Interface mutations in a minibinder designed against a PadR family regulator

The target was a transcriptional regulator of the PadR family, a group of bacterial DNA-binding proteins. The site spanned a helical surface, adjoining loops and part of a strand.

Target sequence: MNRNPQLPLTETVYYILLALIEPAHGYVIMSRVEAMSDGAVRLAPGTLYGALENLVKQRLIVRVESPDPRRKVYVITQEGYATLAQDAERMSHMVRIFEQTRGGAQHS

Starting sequence of the 84-residue minibinder: MTLKEIFIEMFDTYDFFYEAEDTNEQKERLVFLTNKFFESPSANLWVAKFIEDFLEMFLARDVGDYEDDLKALLKRIQKFIAEN

A model of the two together, with the target as the first chain:
């Protein structure tokens, strides 16, 4: 596996990619991110739309057809999902190392 | 209009504004929704901060004849935020 130069993801980008595993538009993305983060991440519209623009340019998400043509609906791409999964594994590793080190530090 | 309805409609208004070549309808809608916010007995700081950001996003583009109206609304929402 080649090292992904897009890692680490920011917390904002991490949650946006999670929110877009299922298709969504602006309001729904913001609402999902807030809910998943237990209110810790509340995206301002400018931050949200700027991040969406960058993620489209990076091919991590794509715009899809919407029944309402005035709504921009996005969904994660396969590359976006792989990137998200790699960042999740990176963080899981960091947690494992913390627990191992903390357990060793308790040794008398 | 409820605050939730105002908030959702602002997202919809911006989605079309971001792509549109002729944006007068969206600018008029933003003015309307912002005034509805000020008329709401439930007006609060959380929604106000989102409105400020929407106004700033519109003003970052060429808004033509709406520039003075949108700037006035931006100052008014900023005053609301400072006072709450």
């Amino acid at each position: 596996m080649n090292r992904n130069p897009q890692l680490p993801l920011t917390e904002t980008v991490y949650y946006i990619l999670l929110a877009l595993i299922e298709p969504a538009h602006g309001y729904v993305i913001m609402s999902r991110v807030e809910a998943m983060s237990d209110g810790a991440v509340r995206l301002a519209p400018g931050t949200l739309y700027g991040a969406l623009e960058n993620l489209v340019k990076q091919r991590l998400i794509v715009r899809v057809e919407s029944p309402d043509p005035r709504r921009k609906v996005y969904v994660i791409t396969q590359e976006g999902y792989a990137t998200l999964a790699q960042d999740a594994e990176r963080m899981s590793h960091m947690v494992r190392i913390f627990e191992q080190t903390r357990g060793g530090a308790q040794h008398s | 209009m409820t605050l939730k309805e105002i908030f959702i409609e602002m997202f919809d208004t911006y989605d079309f504004f971001y792509e549109a070549e002729d944006t007068n309808e969206q600018k008029e809608r933003l003015v309307f929704l912002t005034n509805k916010f000020f008329e709401s007995p439930s007006a609060n700081l959380w929604v106000a901060k989102f409105i400020e950001d929407f106004l700033e996003m519109f003003l970052a583009r060429d808004v033509g004849d709406y520039e003075d109206d949108l700037k006035a609304l931006l100052k008014r929402i900023q005053k609301f935020i400072a006072e709450n």

The target's helices presented G26, Y27, M30, P45, G46 and Y49, its loops R42, R70, R71 and K72, and the strand R63. The binder met this surface with helices 1 and 3. All structures and effects on binding were computational predictions, and none was measured. Each candidate was made from the best design so far, termed the current lead, and compared with it.

The first candidate carried F16->E in helix 1, where the phenylalanine had rested against target R70. Benchmarked against the starting design, it ranked higher for predicted binding and became the current lead. E16 stayed against R70 and added a salt bridge to it, and binder E9 also paired with that arginine. A carboxylate probably suited this basic loop better than an uncharged ring, although binder D12 now lay near the like charge of target D68.

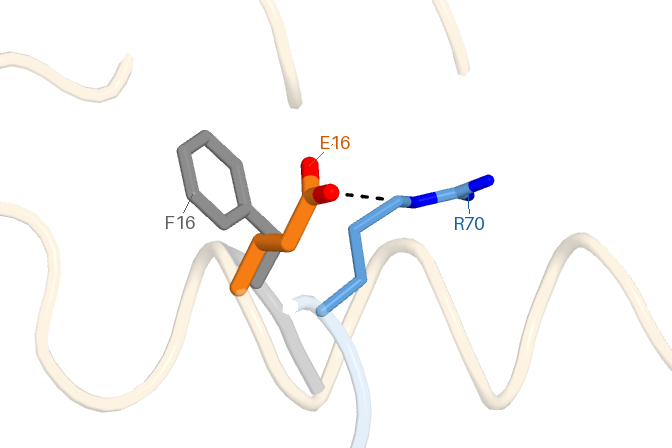
Close-up of F16->E beside target R70, with the old side chain in gray, the new one in orange and the target in blue. These views use one predicted model apiece and draw its polar contacts as dashes; the text follows the consensus of the predictions, so the two can differ.

K4->W replaced a helix 1 lysine that only grazed target Y27. Taken alone, this variant may well bind less tightly than the current lead, according to the prediction, and it was set aside. The tryptophan did settle against Y27, so the contacts did not explain the decline.

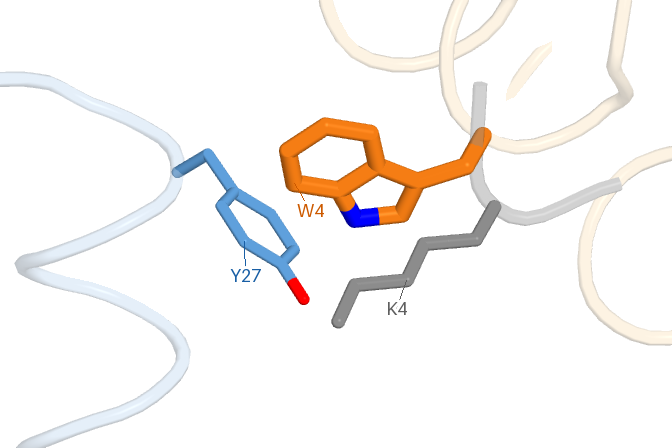
The K4->W mutation, shown with target Y27.

E9->V + E16->F exchanged the helix 1 glutamates that formed salt bridges with target R70. Predicted binding after these mutations was, tentatively, much reduced, and neither was kept. The binder could no longer be placed reliably on the target. Loss of negative charge facing the basic loop was a plausible cause, but this candidate did not separate the two mutations.

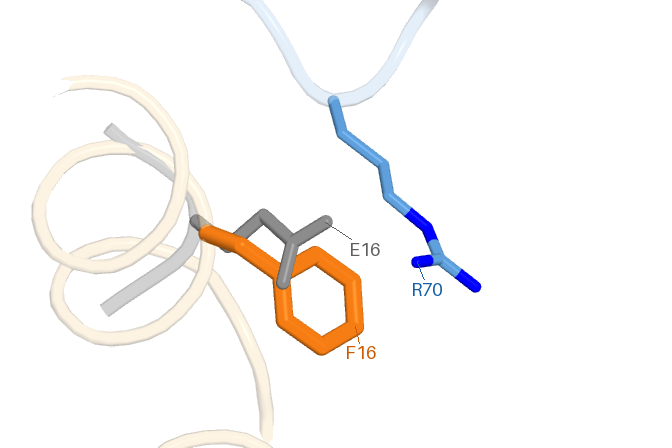
The E16->F mutation, shown with target R70.

In helix 3, D53->L removed an aspartate that lay against target P45 and hydrogen bonded to the backbone of G46. Compared with the current lead, the variant ranked far lower for predicted binding and was dropped. No dependable bound arrangement emerged. Leucine cannot accept a hydrogen bond, so it may have left a target backbone amide without a partner.

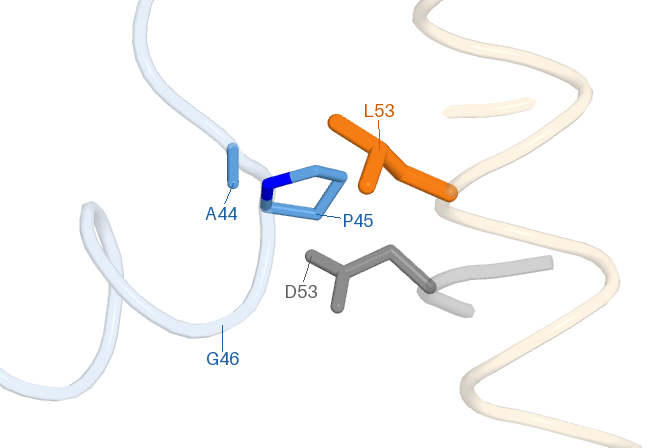
D53->L beside target A44, P45 and G46.

F50->H altered a helix 3 ring that touched target M30, L43 and P45. On its own, this variant was predicted to bind about as tightly as the current lead, which was retained. Histidine kept the P45 contact and traded the other packing for a hydrogen bond to the L43 backbone. Either that bond offset the loss, or the phenylalanine had contributed little.

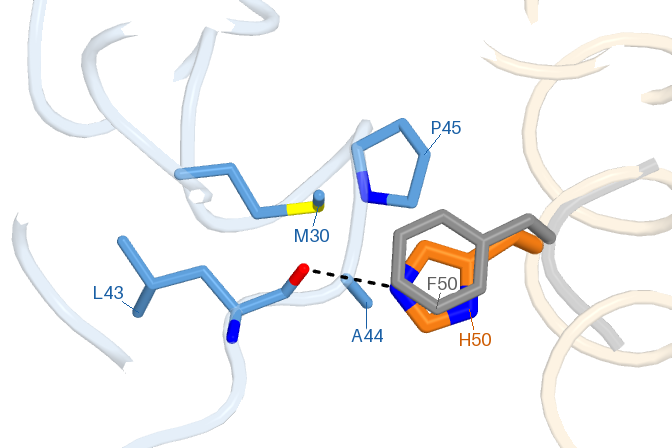
F50->H with target M30, L43, A44 and P45.

D15->W + F50->Y changed both interface helices. Binder D15 had hydrogen bonded to target Y49 and the backbone of K72, while binder F50 lay against target M30, L43 and P45. Computed binding appeared sharply reduced, and the pair was discarded. The model gave no trustworthy complex. Tryptophan may have crowded a polar site and broken its hydrogen bonds, though the tyrosine could also have contributed.

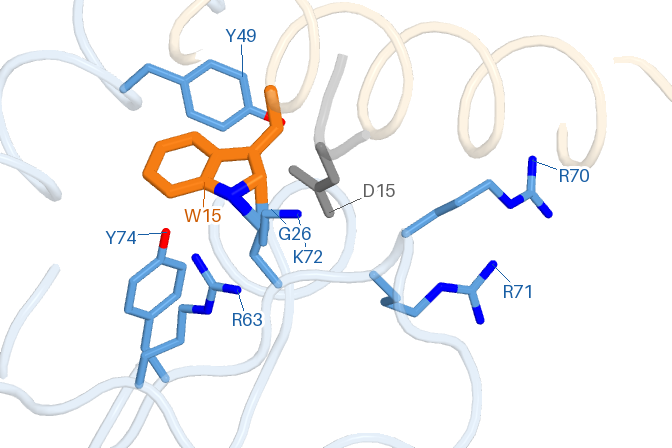
D15->W among target residues including Y49, R70, R71 and K72.

E9->Y replaced a helix 1 glutamate that paired with target R70. Set against the current lead, the variant ranked about equally for predicted binding and was not adopted. The tyrosine found no stable contact, and binder D12 no longer sat near target D68. The salt bridge from position 9 therefore seemed dispensable, perhaps because binder E16 still engaged R70.

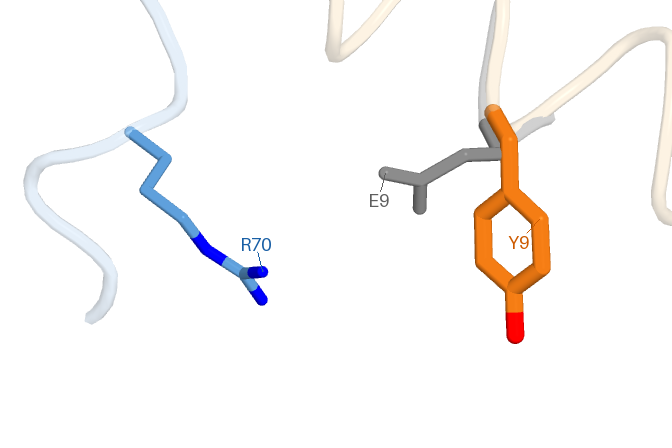
The E9->Y mutation near target R70.

D12->W removed a helix 1 aspartate that lay against target R71 and formed a salt bridge with it, while sitting close to the acidic target D68. Taken alone, the variant was expected to bind less tightly than the current lead, and D12 stayed. Its placement on the target was uncertain. Losing the R71 pairing, or adding so much bulk, probably outweighed any relief of repulsion.

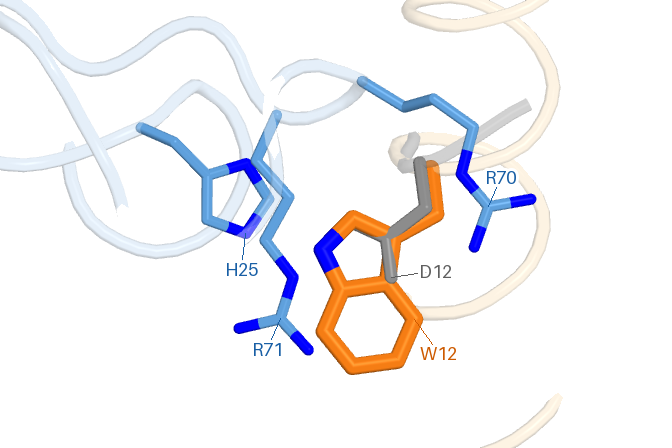
D12->W with target H25, R70 and R71.

F50->D put a small acid in place of the helix 3 ring that contacted target M30, L43 and P45. Predicted binding was tentatively improved, and this candidate became the current lead. The aspartate retained only the P45 contact, so the contacts alone did not account for the gain. Together with the histidine result, it suggested that this position did not need a hydrophobic ring, and negative charge may have suited the nearby target R42.

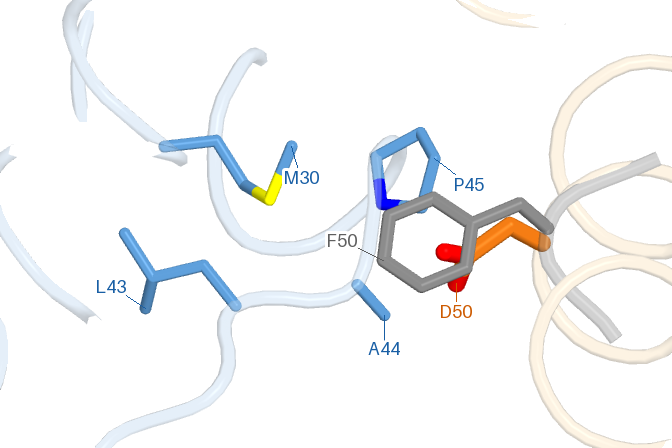
F50->D with target M30, L43, A44 and P45.

E16->Y + D53->F substituted aromatic rings for two acids. In the current lead, E16 lay against target R70, and D53 touched target P45 and hydrogen bonded to the G46 backbone. Benchmarked against that lead, the variant ranked far lower for predicted binding and was rejected. No reliable binding mode was found. The result resembled that of D53->L, consistent with a need for the backbone hydrogen bond, but the share due to E16->Y was unknown.

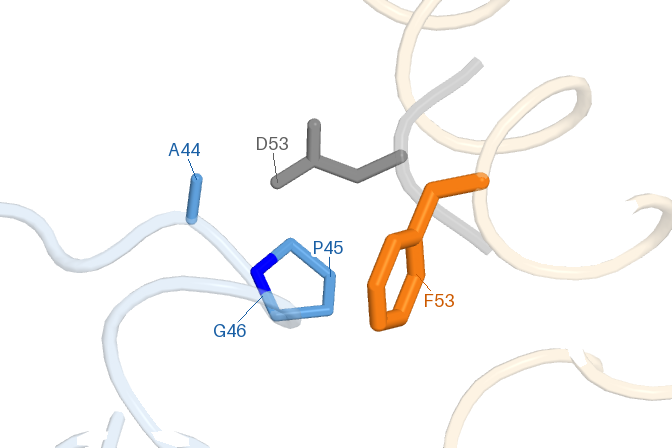
D53->F beside target A44, P45 and G46.

F54->L changed a helix 3 phenylalanine that rested on target P45. By itself, this variant was predicted to bind much less tightly than the current lead, so F54 was kept. The complex could not be modelled with confidence. Aromatic faces stack well on proline rings, and leucine, although also hydrophobic, probably could not reproduce that fit.

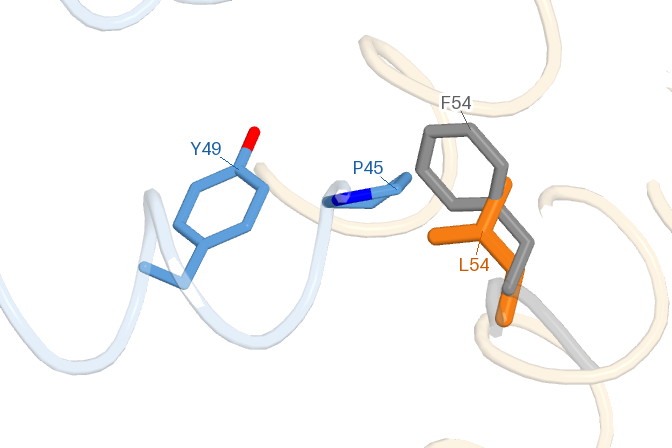
F54->L with target P45 and Y49.

Y14->L replaced the helix 1 tyrosine lying against target Y49. Modelled binding after the mutation was tentatively reduced, and the current lead stood. Leucine still touched Y49, binder Y18 now did too, and binder F11 reached target P45. These contacts offered no clear explanation, though the broad tyrosine ring may have matched Y49 better than a branched side chain.

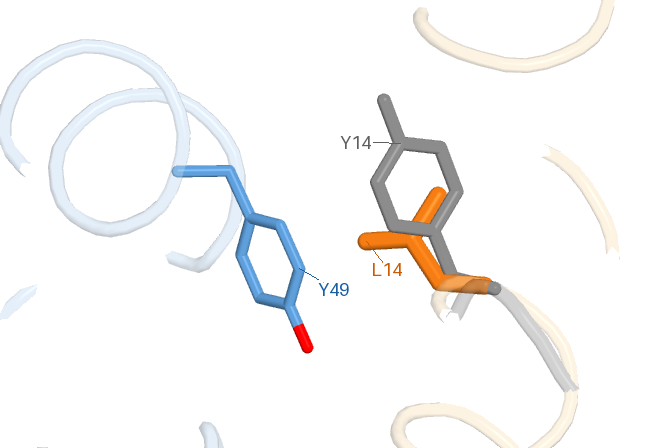
The Y14->L mutation beside target Y49.

Y18->Q + W46->E exchanged a helix 1 tyrosine that leaned on target K72 and a helix 3 tryptophan that only brushed target R42. Relative to the current lead, the variant ranked higher for predicted binding, and both mutations were carried forward. Q18 stayed against K72 and hydrogen bonded to it, E46 lay along R42 in a salt bridge, and binder E19 gained a salt bridge with K72. Polar partners probably suited these basic loop residues better than large rings, although neither mutation was tested alone.

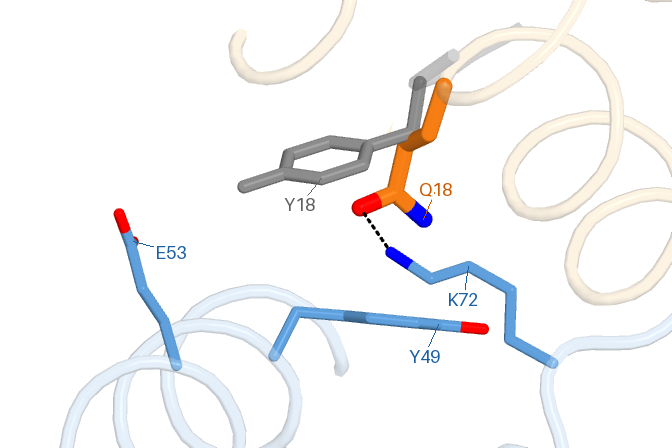
Y18->Q with target Y49, E53 and K72.

D15->N neutralized a helix 1 aspartate that contacted target R71 and K72 and hydrogen bonded to Y49 and the K72 backbone. Taken alone, this variant may well bind less tightly than the current lead, as modelled, and it was not kept. Asparagine preserved the Y49 bond but moved its backbone bond to target R70 and lost touch with R71. Binder K4 and F11 gained contacts, yet these apparently did not compensate, suggesting that negative charge mattered beside the basic loop.

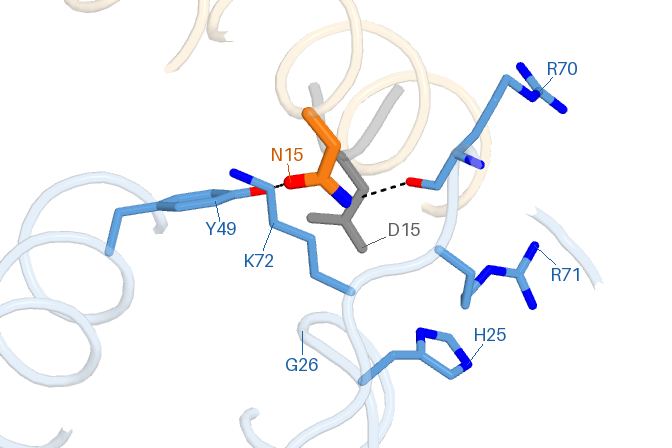
D15->N among target residues including Y49, R70, R71 and K72.

E19->L removed a helix 1 glutamate that lay against target R63 and K72 and formed salt bridges with them. Predicted binding was, tentatively, unchanged, and the current lead remained. Leucine contacted target R63, R70 and K72. Packing against the aliphatic stems of these side chains may have made up for the lost charge pairing.

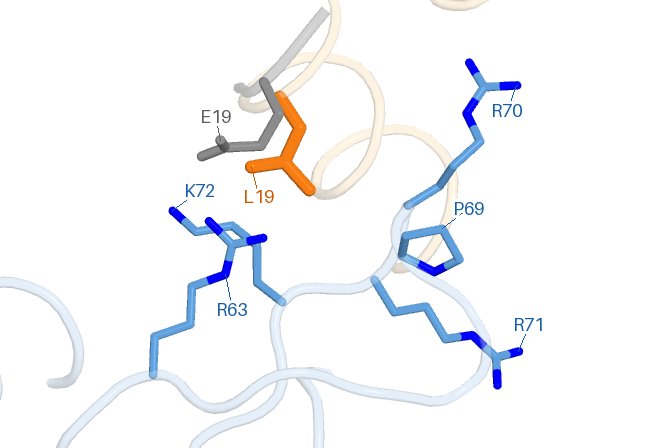
E19->L among target residues including R63, R70 and K72.

F7->L trimmed a helix 1 side chain that spanned target Y27, M30 and P45. Benchmarked against the current lead, the variant ranked higher for predicted binding and replaced it. Leucine touched only Y27, but binder F11 now reached target P45 and hydrogen bonded through its backbone to target Y49, while binder K4 met Y27. The smaller residue may have let helix 1 seat more closely.

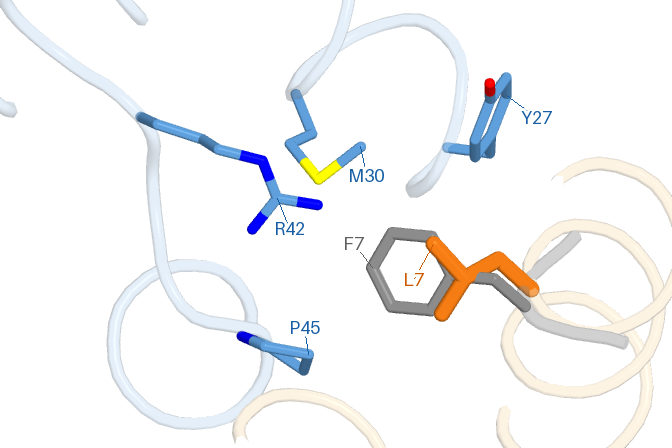
F7->L with target Y27, M30, R42 and P45.

L7->F + I8->L changed neighbouring helix 1 residues that both rested on target Y27. Taken together, the mutations were expected to weaken binding relative to the current lead, and neither was retained. F7 regained target M30 and P45 and L8 stayed on Y27, while binder F11 lost its P45 contact and its backbone bond to target Y49. This mirrored the preceding result and suggested that F7 hindered F11, although the effect of I8->L was not resolved.

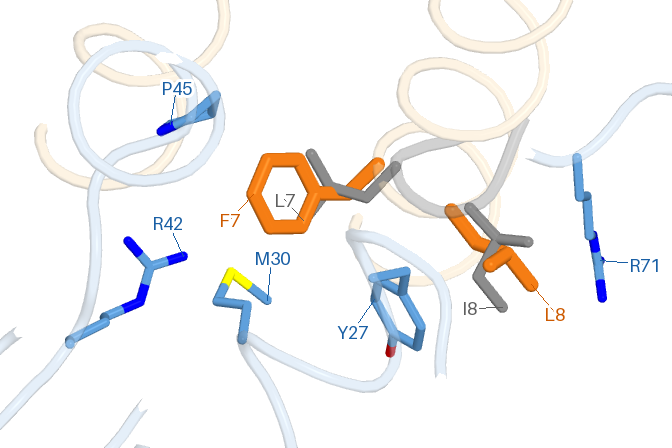
L7->F + I8->L with target Y27, M30, R42, P45 and R71.

E19->T + D50->Y replaced an acid in each interface helix. E19 formed salt bridges with target R63 and K72, and D50 touched target P45 and by now also paired with R42. Computed binding after these mutations was tentatively reduced, and the current lead was kept. T19 scarcely reached R63, while Y50 lay against target M30, A44 and P45. Binder L7 lost target Y27, and binder F11 lost its backbone bond to target Y49. The added packing probably failed to repay the lost salt bridges, but neither mutation could be blamed individually.

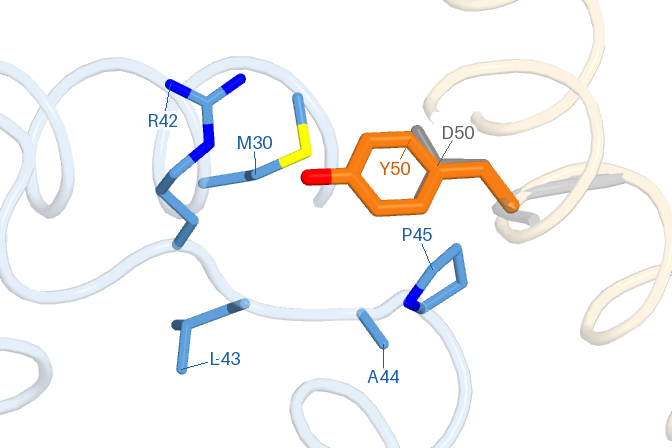
D50->Y among target residues including M30, R42, A44 and P45.

The best design overall was the candidate that introduced F7->L. It differed from the start by F7->L + F16->E + Y18->Q + W46->E + F50->D, ranked far above it for predicted binding, and had a confidently modelled interface.

Final sequence: MTLKEILIEMFDTYDEFQEAEDTNEQKERLVFLTNKFFESPSANLEVAKDIEDFLEMFLARDVGDYEDDLKALLKRIQKFIAEN

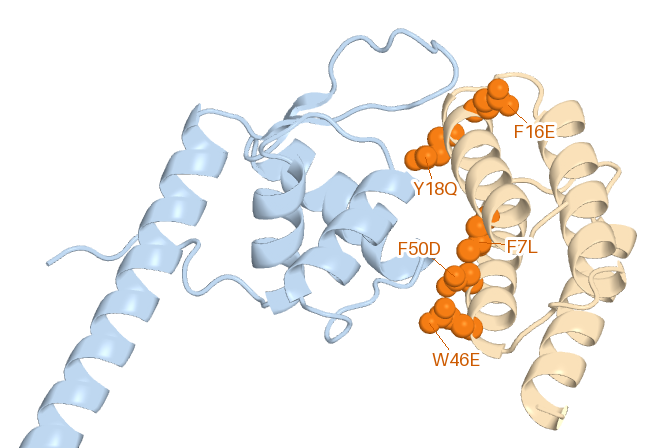
The whole final complex, with the target in pale blue, the binder in pale orange and the side chains that differ from the start as orange spheres.

Overall, the predictions favored a binder with a well-fitted hydrophobic centre flanked by acidic and polar residues. At that centre, binder F11 lay against target G26, Y27, M30, P45 and Y49, though it was never varied. Aromatic rings were preferred to leucine at binder positions 14 and 54, facing target Y49 and P45 respectively. Leucine was preferred to phenylalanine at binder position 7, which joined I8 against target Y27.

Around the centre, the predictions favored binder D12, D15 and E16 along the target loop from R70 to K72, and aspartates at binder positions 50 and 53, near target R42 and the G46 backbone respectively. Binder Q18 and E46, facing target K72 and R42, were favored as a pair. Binder positions 9 and 19 were more permissive, accepting tyrosine and leucine respectively. The predictions argued against tryptophan at binder positions 4 and 12, neutralizing D15, making position 53 hydrophobic, and giving up the ring of F54.